The starting design is a 122-residue nanobody that sits against a helix and a neighbouring strand of its target, a toxin from Coriobacteriia. Nothing was measured: all structures and effects on binding are computed.

Target sequence: MPDKVAERWKIEAVLALVRAVPYERFVIAGLGNPQGKTRRFMQLVGFGGRQVHETVCGLRVSDYSAGPLPDDKGRPHDVWVFGTYVPAFEVYVKLAVFFSSGSAQAVCVSFHEAEYRLSYPYRREVPKLV

Starting binder: EVQLVESGGGLVQPGRSLTLSCAASGFTFSNNIMGWYRQAPGKQRELVAAILYGVAKYADSVKGRFTISRDNAKNSIYLQMNSLRPEDTALYYCALNDLGRSVRDLSGWPYWGQGTQVTVSS

Modelled complex:
Amino acid sequence: MPDKVAERWKIEAVLALVRAVPYERFVIAGLGNPQGKTRRFMQLVGFGGRQVHETVCGLRVSDYSAGPLPDDKGRPHDVWVFGTYVPAFEVYVKLAVFFSSGSAQAVCVSFHEAEYRLSYPYRREVPKLV
Amino acid sequence: EVQLVESGGGLVQPGRSLTLSCAASGFTFSNNIMGWYRQAPGKQRELVAAILYGVAKYADSVKGRFTISRDNAKNSIYLQMNSLRPEDTALYYCALNDLGRSVRDLSGWPYWGQGTQVTVSS
């Protein structure tokens, strides 16, 4: 599927919903897998779940990279890809955000070092890592 | 089966206000885009306002005068229309679609209401 750039207002809506999800309803996928990229990256940078949640809640439209995309495991909620930076790393962030049973829900599907430089359609230039 | 039912249209004088409602049934849709569109005689159907997760997009011609809102518990959206003008006269439609389609590209939007008429005249 070609990469289609989502309209800015939709990205704003997704991020508004993410910020409405308290940490107690914020799920990080794959933490039970010791070989998982997210778990290993969190250990490498010293992030617990609260730091991941804080990072995700700080994302802006300028951090948007791709989406909405189908979930690669066929789950019913589309995913959104963002990039952010921690010291020494560009971080690949994949999120599913949705209402379920009247409450906002968020799943951080991926949180790990980007393997290739991400594109940022709403930035003029991508910052260079130092 | 999804049904969308608009209400609240009518004849009003210029400068007055009107509230449209759209009730949806047959589907849980808090994760879909909902919107208001309008069609005046001899014109194509055009976006008025769309809403997703409490964030709204408006046509330039209605910004500052119209407000869309959504009540997920009632499966409903509303359009508050203030400072109405004769050029707002149109048949107003409620619509529902998924995240991947532009709100200006009506091709393949699956769910439309029957419309409610708004006439702004002295």
């Amino acid at each position: 599927m070609p990469d289609k750039v989502a309209e800015r207002w939709k990205i704003e809506a997704v991020l508004a919903l993410v910020r409405a999800v308290p940490y107690e309803r914020f799920v990080i996928a794959g933490l039970g897998n010791p070989q998982g990229k997210t778990r290993r990256f969190m250990q490498l940078v010293g992030f617990g779940g609260r730091q991941v949640h804080e990072t995700v809640c700080g994302l802006r439209v300028s951090d948007y990279s791709a989406g909405p995309l189908p979930d690669d495991k066929g789950r019913p909620h589309d995913v959104w890809v963002f990039g952010t930076y921690v010291p020494a790393f560009e971080v690949y962030v994949k999120l599913a955000v949705f209402f379920s049973s009247g409450s906002a829900q968020a799943v951080c599907v991926s949180f790990h070092e980007a393997e290739y430089r991400l594109s940022y359609p709403y930035r003029r230039e991508v910052p260079k890592l130092v | 089966e999804v049904q969308l039912v608009e209400s609240g249209g009518g004849l009003v004088q210029p400068g007055r206000s009107l509230t449209l409602s759209c009730a949806a049934s047959g589907f849980t849709f808090s994760n879909n885009i909902m919107g208001w569109y309008r069609q005046a005689p001899g014109k194509q159907r055009e976006l008025v306002a769309a809403i997703l997760y409490g964030v709204a997009k408006y046509a330039d011609s209605v910004k500052g005068r119209f407000t869309i809102s959504r009540d997920n518990a009632k499966n409903s959206i509303y359009l508050q229309m203030n400072s109405l003008r004769p050029e707002d006269t149109a048949l107003y439609y409620c619509a529902l679609n998924d995240l991947g389609r532009s709100v200006r590209d009506l091709s393949g939007w699956p769910y439309w209401g029957q419309g409610t008429q708004v006439t702004v005249s002295s």

Numbering runs sequentially along each chain, not by an antibody scheme. The binder's Ile33, Ala50, Leu52, Lys57 and Val103 gather around Trp9 of the target helix, while its Tyr53 bridges helix and strand. CDR1 meets the strand at target Phe98 and Phe99, and the CDR3 backbone hydrogen-bonds to target Lys10. Each round alters the incumbent, the best design so far.

## Round 1: S30R

Q: Is binding better after S30R, or not?

A: Not. It is predicted to be worse. Ser30 in CDR1 rests against target Phe99, whereas the long, charged arginine finds no lasting partner. A new contact between binder Tyr53 and target Val97 apparently fails to compensate.

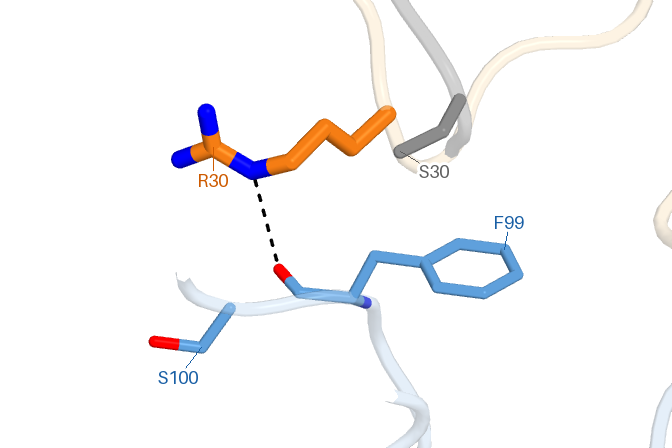
S30R beside target Phe99 and Ser100, with the old side chain gray, the new one orange and target residues blue. Dashes in these pictures mark polar contacts in a single prediction; only those that persist from model to model count as bonds in the text.

## Round 2: S30M and A50V

Q: Do S30M and A50V weaken the interaction with the target?

A: Yes, the predicted interaction weakens greatly. Ser30 touches target Phe99 and Ala50 in CDR2 touches target Trp9, but the variant cannot be placed reliably. Larger side chains may crowd either site.

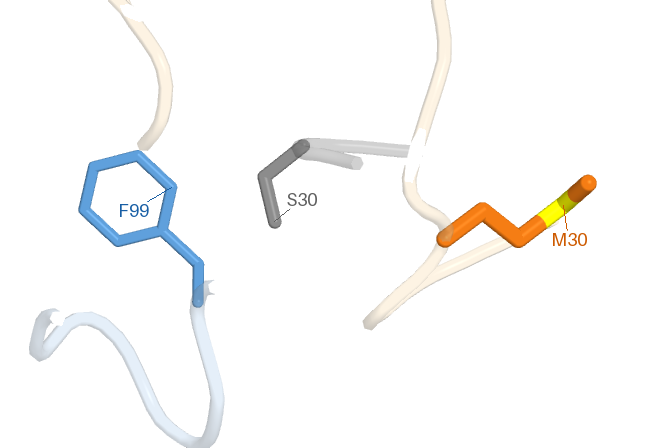
S30M near target Phe99, with the variant laid onto the incumbent's pose.

## Round 3: N31S and K57F

Q: Up, down or flat: how do N31S and K57F affect binding?

A: Far down, by prediction, with no dependable pose. Asn31 in CDR1 hydrogen-bonds to the backbone of target Phe99, and Lys57 in CDR2 lies against target Trp9. Serine may fall short of the strand, or phenylalanine may fit poorly by the helix.

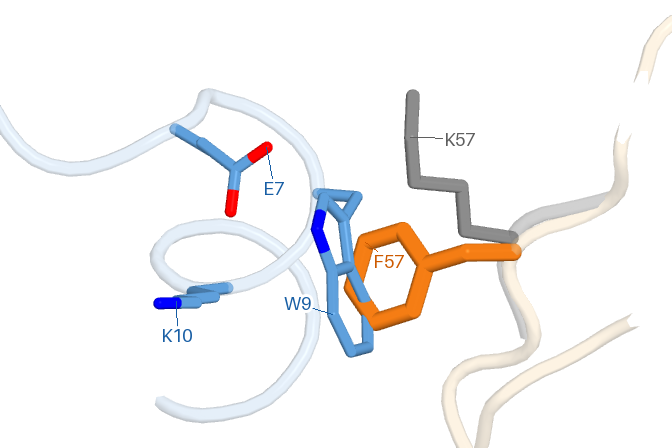
K57F overlaid on the incumbent's pose, with target Glu7, Trp9 and Lys10.

## Round 4: N31L and I51M

Q: What do you predict N31L and I51M do to complex formation?

A: It is predicted to be strongly disfavoured, and the variant's placement is uncertain. Leucine has no polar group to reproduce Asn31's bond to the target strand. Ile51 in CDR2 only grazes target Trp9, though replacing it could also matter.

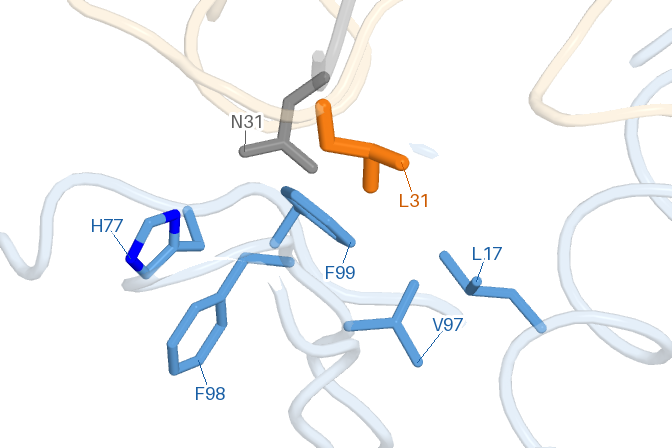
N31L among target Leu17, His77, Val97, Phe98 and Phe99.

## Round 5: N31K and I33Q

Q: Judge the variant with N31K and I33Q: does binding drop?

A: Yes, predicted binding drops steeply, and no trustworthy pose emerges. These CDR1 changes replace the strand-bonding asparagine with a long cation and put a polar amide where Ile33 meets target Trp9 and Lys10. Either could be costly.

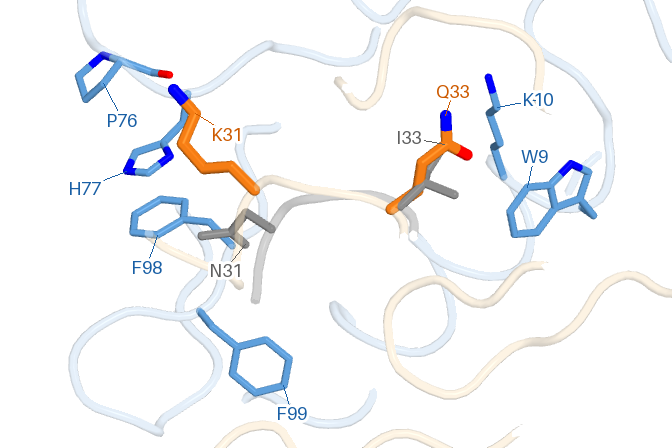
N31K and I33Q overlaid on the incumbent's pose, near target Trp9, Lys10, Phe98 and Phe99.

## Round 6: G54I and L99I

Q: How would you describe the impact of G54I and L99I on binding?

A: Positive, according to the prediction, and this variant becomes the incumbent. In CDR2, Gly54 has no stable partner, but Ile54 reaches Ala16 on the target helix. In CDR3, Ile99 keeps leucine's backbone bond to target Lys10 and contact with Pro68, and adds Trp80. Binder Tyr53 also gains packing and a hydrogen bond at target Val97, the latter to its backbone. Broader hydrophobic coverage plausibly helps, though neither change can be credited alone.

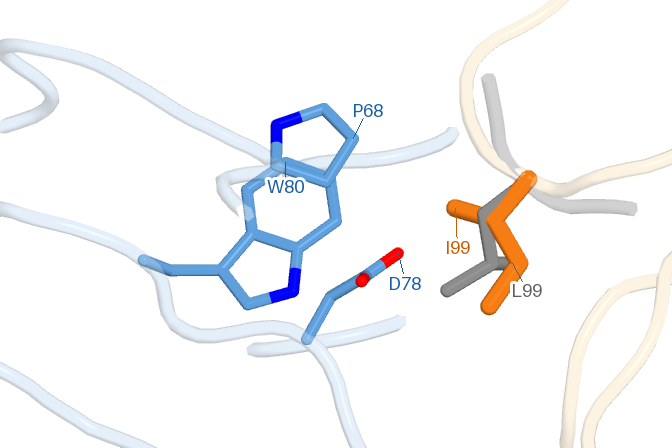
L99I with target Pro68, Asp78 and Trp80.

## Round 7: K57F

Q: Is binding better after K57F alone, or not?

A: Not. It is predicted to be far worse, with no credible pose. The binder's flexible lysine lies along target Trp9, where a rigid ring may not fit. This change could therefore account for round 3, although that does not clear N31S.

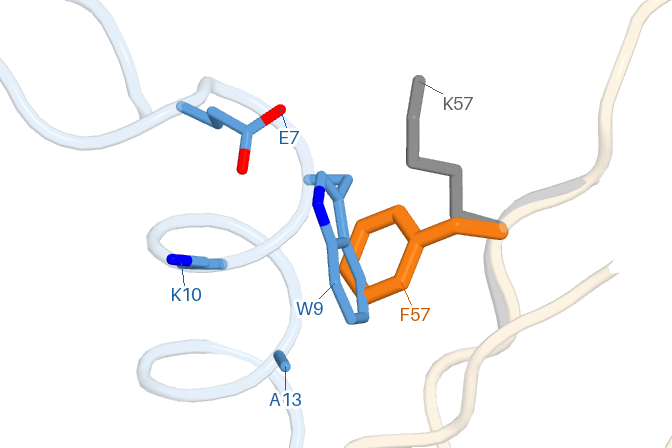
K57F overlaid on the incumbent's pose, beside target Glu7, Trp9, Lys10 and Ala13.

## Round 8: I33L and V103G

Q: Do I33L and V103G weaken the interaction?

A: Yes, the modelled interaction weakens. Leu33 still meets target Trp9 and Lys10, but Gly103 in CDR3 gives up valine's faint touch on Glu7 and Trp9, and the binder shifts. Its Ile99 and Arg101 lose their backbone bonds to target Lys10, and Ile99 leaves Trp80. New contacts, from binder Leu106 to Lys10 and binder Ile54 to Leu17, seem an insufficient trade.

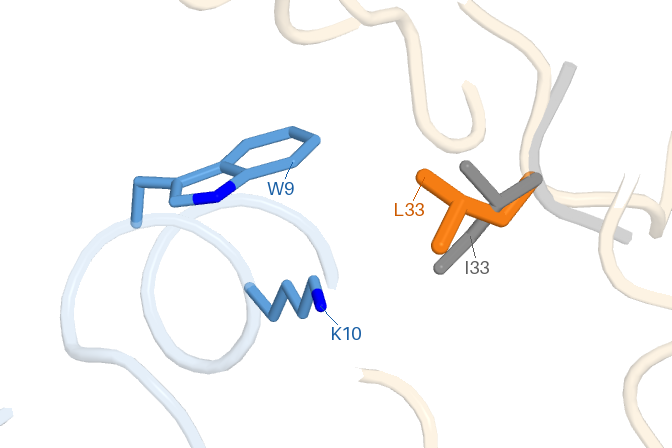
I33L against target Trp9 and Lys10.

## Round 9: N31E and V55F

Q: Up, down or flat: where do N31E and V55F send binding?

A: Sharply down, in the prediction. Glu31 hydrogen-bonds to His77 in a target loop, abandoning asparagine's hold on Phe98 and Phe99. Phe55 in CDR2 touches target Ala13 just as valine does. Binder Ser102 gains a bond to target Glu7, but binder Ser30, Ala50 and Ile54 lose their contacts, suggesting poorer seating on both strand and helix.

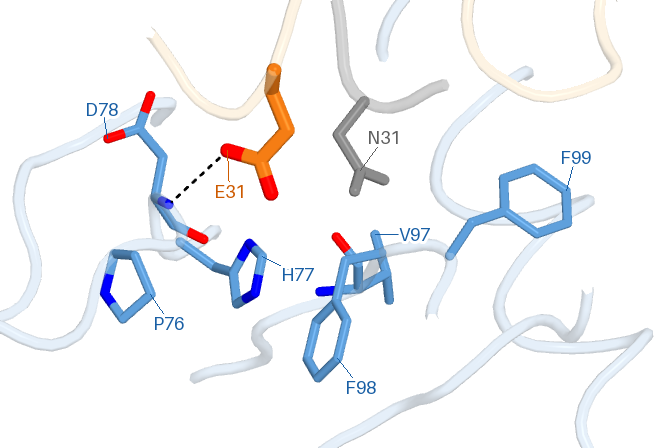
N31E with target His77, Phe98, Phe99 and their neighbours.

## Round 10: V55I

Q: What is your prediction for complex formation with V55I?

A: It is predicted to be heavily disfavoured. Binder Val55 sits against target Ala13, and the isoleucine variant has no reliable placement. Such a large effect from one extra carbon suggests limited room, but no contacts are available to confirm that.

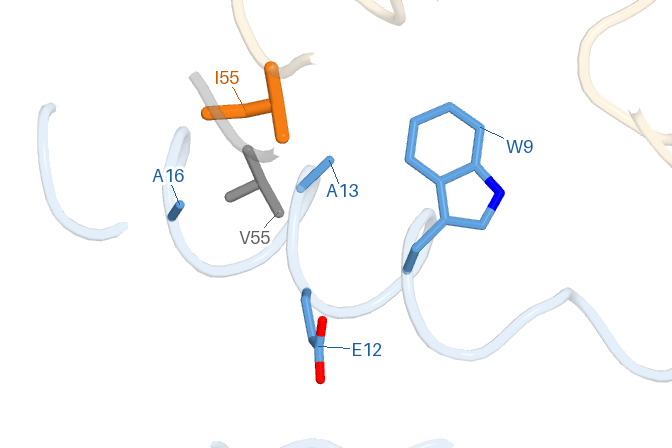
V55I beside target Trp9, Glu12, Ala13 and Ala16.

## Round 11: G100Y

Q: Judge the G100Y variant: does binding drop?

A: No, predicted binding climbs, and the change joins the incumbent. Gly100 in CDR3 only brushes target Lys10 and Pro68. Tyrosine lies against the target's loop residues Pro68 and Asp78 and hydrogen-bonds to the latter. A ring with a polar tip seems well matched to a proline beside a carboxylate.

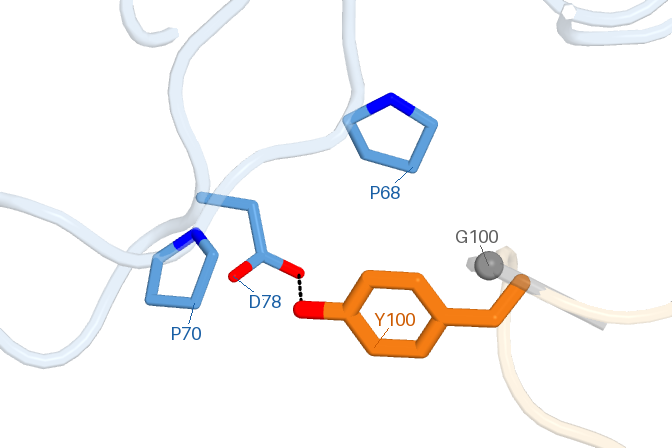
G100Y with target Pro68, Pro70 and Asp78.

## Round 12: I33V and K57N

Q: How would you describe the impact of I33V and K57N?

A: Most likely positive, as modelled, and both are carried forward. Binder Val33 and Asn57 stay on target Trp9, while position 33 lets go of Lys10. Shorter side chains may fit around the tryptophan more comfortably, but the contacts neither explain the gain nor single out a change.

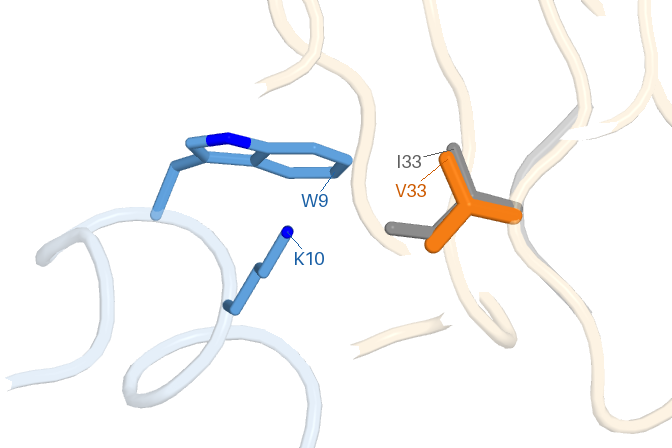
I33V next to target Trp9 and Lys10.

## Round 13: N31Y

Q: Is binding better after N31Y, or not?

A: Not. It is computed to be much worse. Tyr31 holds no lasting contact, forfeiting asparagine's packing on target Phe98 and bond to Phe99. Binder Asn72 now touches Phe99 in place of Ser30, and binder Val33 leaves target Trp9. The ring probably cannot fill the small amide's role at the strand.

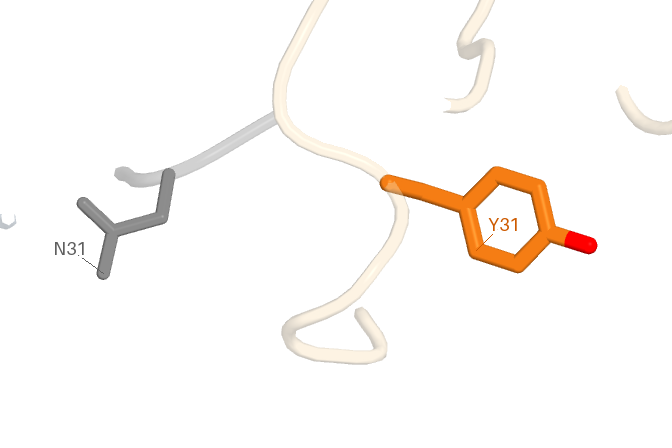
N31Y with the old binder laid onto the new pose, and no target residue near enough to draw.

## Round 14: I51L and I99D

Q: Do I51L and I99D weaken the interaction?

A: Yes, severely in the prediction, leaving the pose unresolved. Binder Ile51 hardly reaches target Trp9, whereas Ile99 nestles against target Pro68 and Trp80. A charge on that nonpolar patch is the likelier problem, though I51L may contribute.

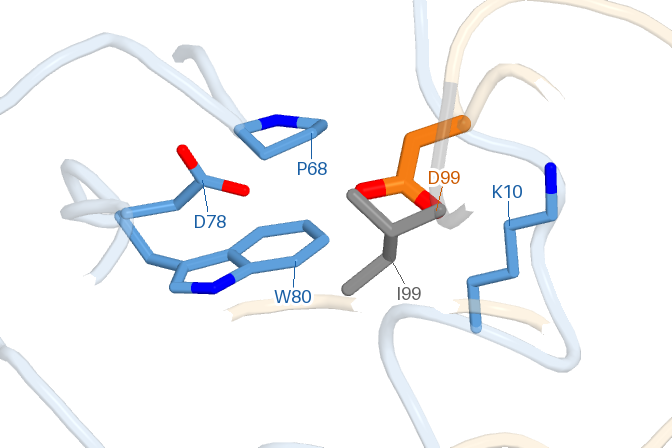
I99D with target Lys10, Pro68, Asp78 and Trp80.

## Round 15: I54V and R101Y

Q: Up, down or flat: how do I54V and R101Y affect binding?

A: Down, by a wide predicted margin. The shorter Val54 nearly loses touch with target Ala16. Tyr101 in CDR3 keeps arginine's backbone bond to target Lys10 and adds contact with Met1. Thinner helix packing, the loss of arginine or both could be responsible.

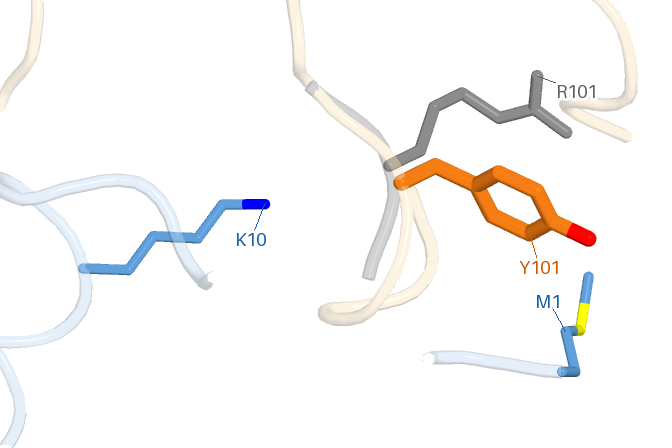
R101Y near target Met1 and Lys10.

## Round 16: N31G and L52G

Q: How do you expect N31G and L52G to affect complex formation?

A: It is predicted to be greatly disfavoured, with no convincing pose. The glycines remove Asn31's strand-bonding side chain and Leu52's CDR2 packing against target Trp9, Lys10 and Ala13. They may also loosen both binder loops.

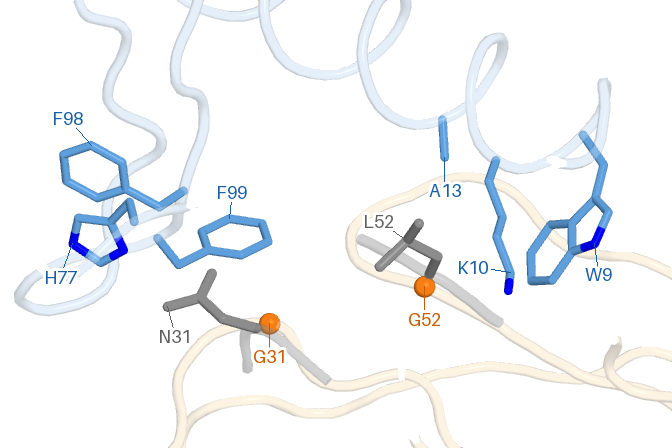
L52G and N31G overlaid on the incumbent's pose, near target Trp9, Lys10, Ala13, Phe98 and Phe99.

## Round 17: R101W

Q: Judge the R101W variant: does binding drop?

A: Yes, computed binding falls a long way. Trp101 retains the backbone bond to target Lys10 and touches Met1, while binder Tyr100 picks up target Pro2. These contacts do not explain the loss. Together with round 15, the result suggests that arginine's charge or flexibility matters more than aromatic contact with the target's N-terminus.

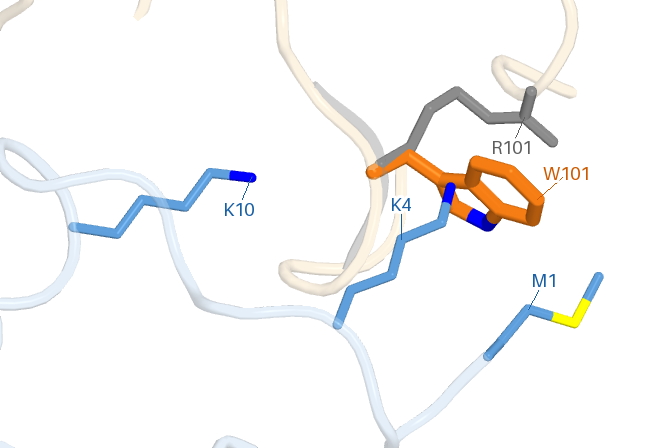
R101W with target Met1, Lys4 and Lys10.

## The best design

The incumbent from round 12 is the overall best, carrying I33V, G54I, K57N, L99I and G100Y. It is predicted to bind far better than the start, with a confidently modelled interface.

Final binder: EVQLVESGGGLVQPGRSLTLSCAASGFTFSNNVMGWYRQAPGKQRELVAAILYIVANYADSVKGRFTISRDNAKNSIYLQMNSLRPEDTALYYCALNDIYRSVRDLSGWPYWGQGTQVTVSS

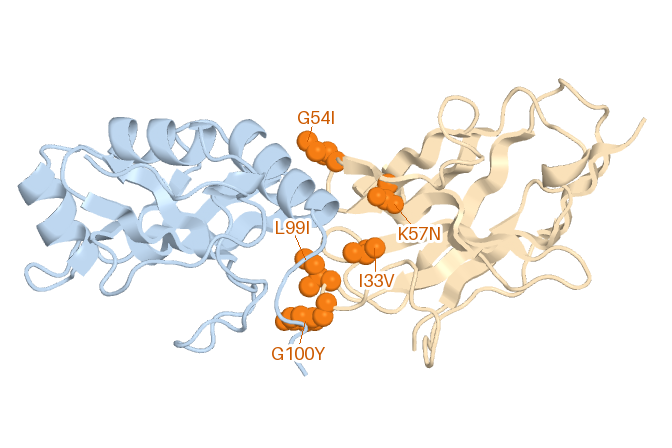
The final complex, with the target pale blue, the binder pale orange and side chains that differ from the start as orange spheres.

## What this target wants

Along the target helix, the predictions favour closely fitted, mostly nonpolar side chains: binder Val33, Ala50, Leu52 and Val103, with polar Asn57, around Trp9, then Val55 on Ala13 and Ile54 on Ala16. Binder Tyr53, never varied, links helix to strand.

At the strand, they favour the binder's small, polar Ser30 and Asn31, the latter bonded to the backbone of target Phe99. Every variant lacking Asn31 fares far worse, though only N31Y isolates that position.

In CDR3, they favour hydrophobic Ile99 on target Pro68 and Trp80, Tyr100 bonded to target Asp78, and a retained Arg101, with the loop's backbone holding target Lys10.

The predictions argue against arginine at binder position 30, extra bulk at 55, phenylalanine at 57 and aromatic rings at 31 or 101. On the weaker evidence of paired changes, they also discourage glutamine at 33, aspartate at 99 and glycine at 52 or 103.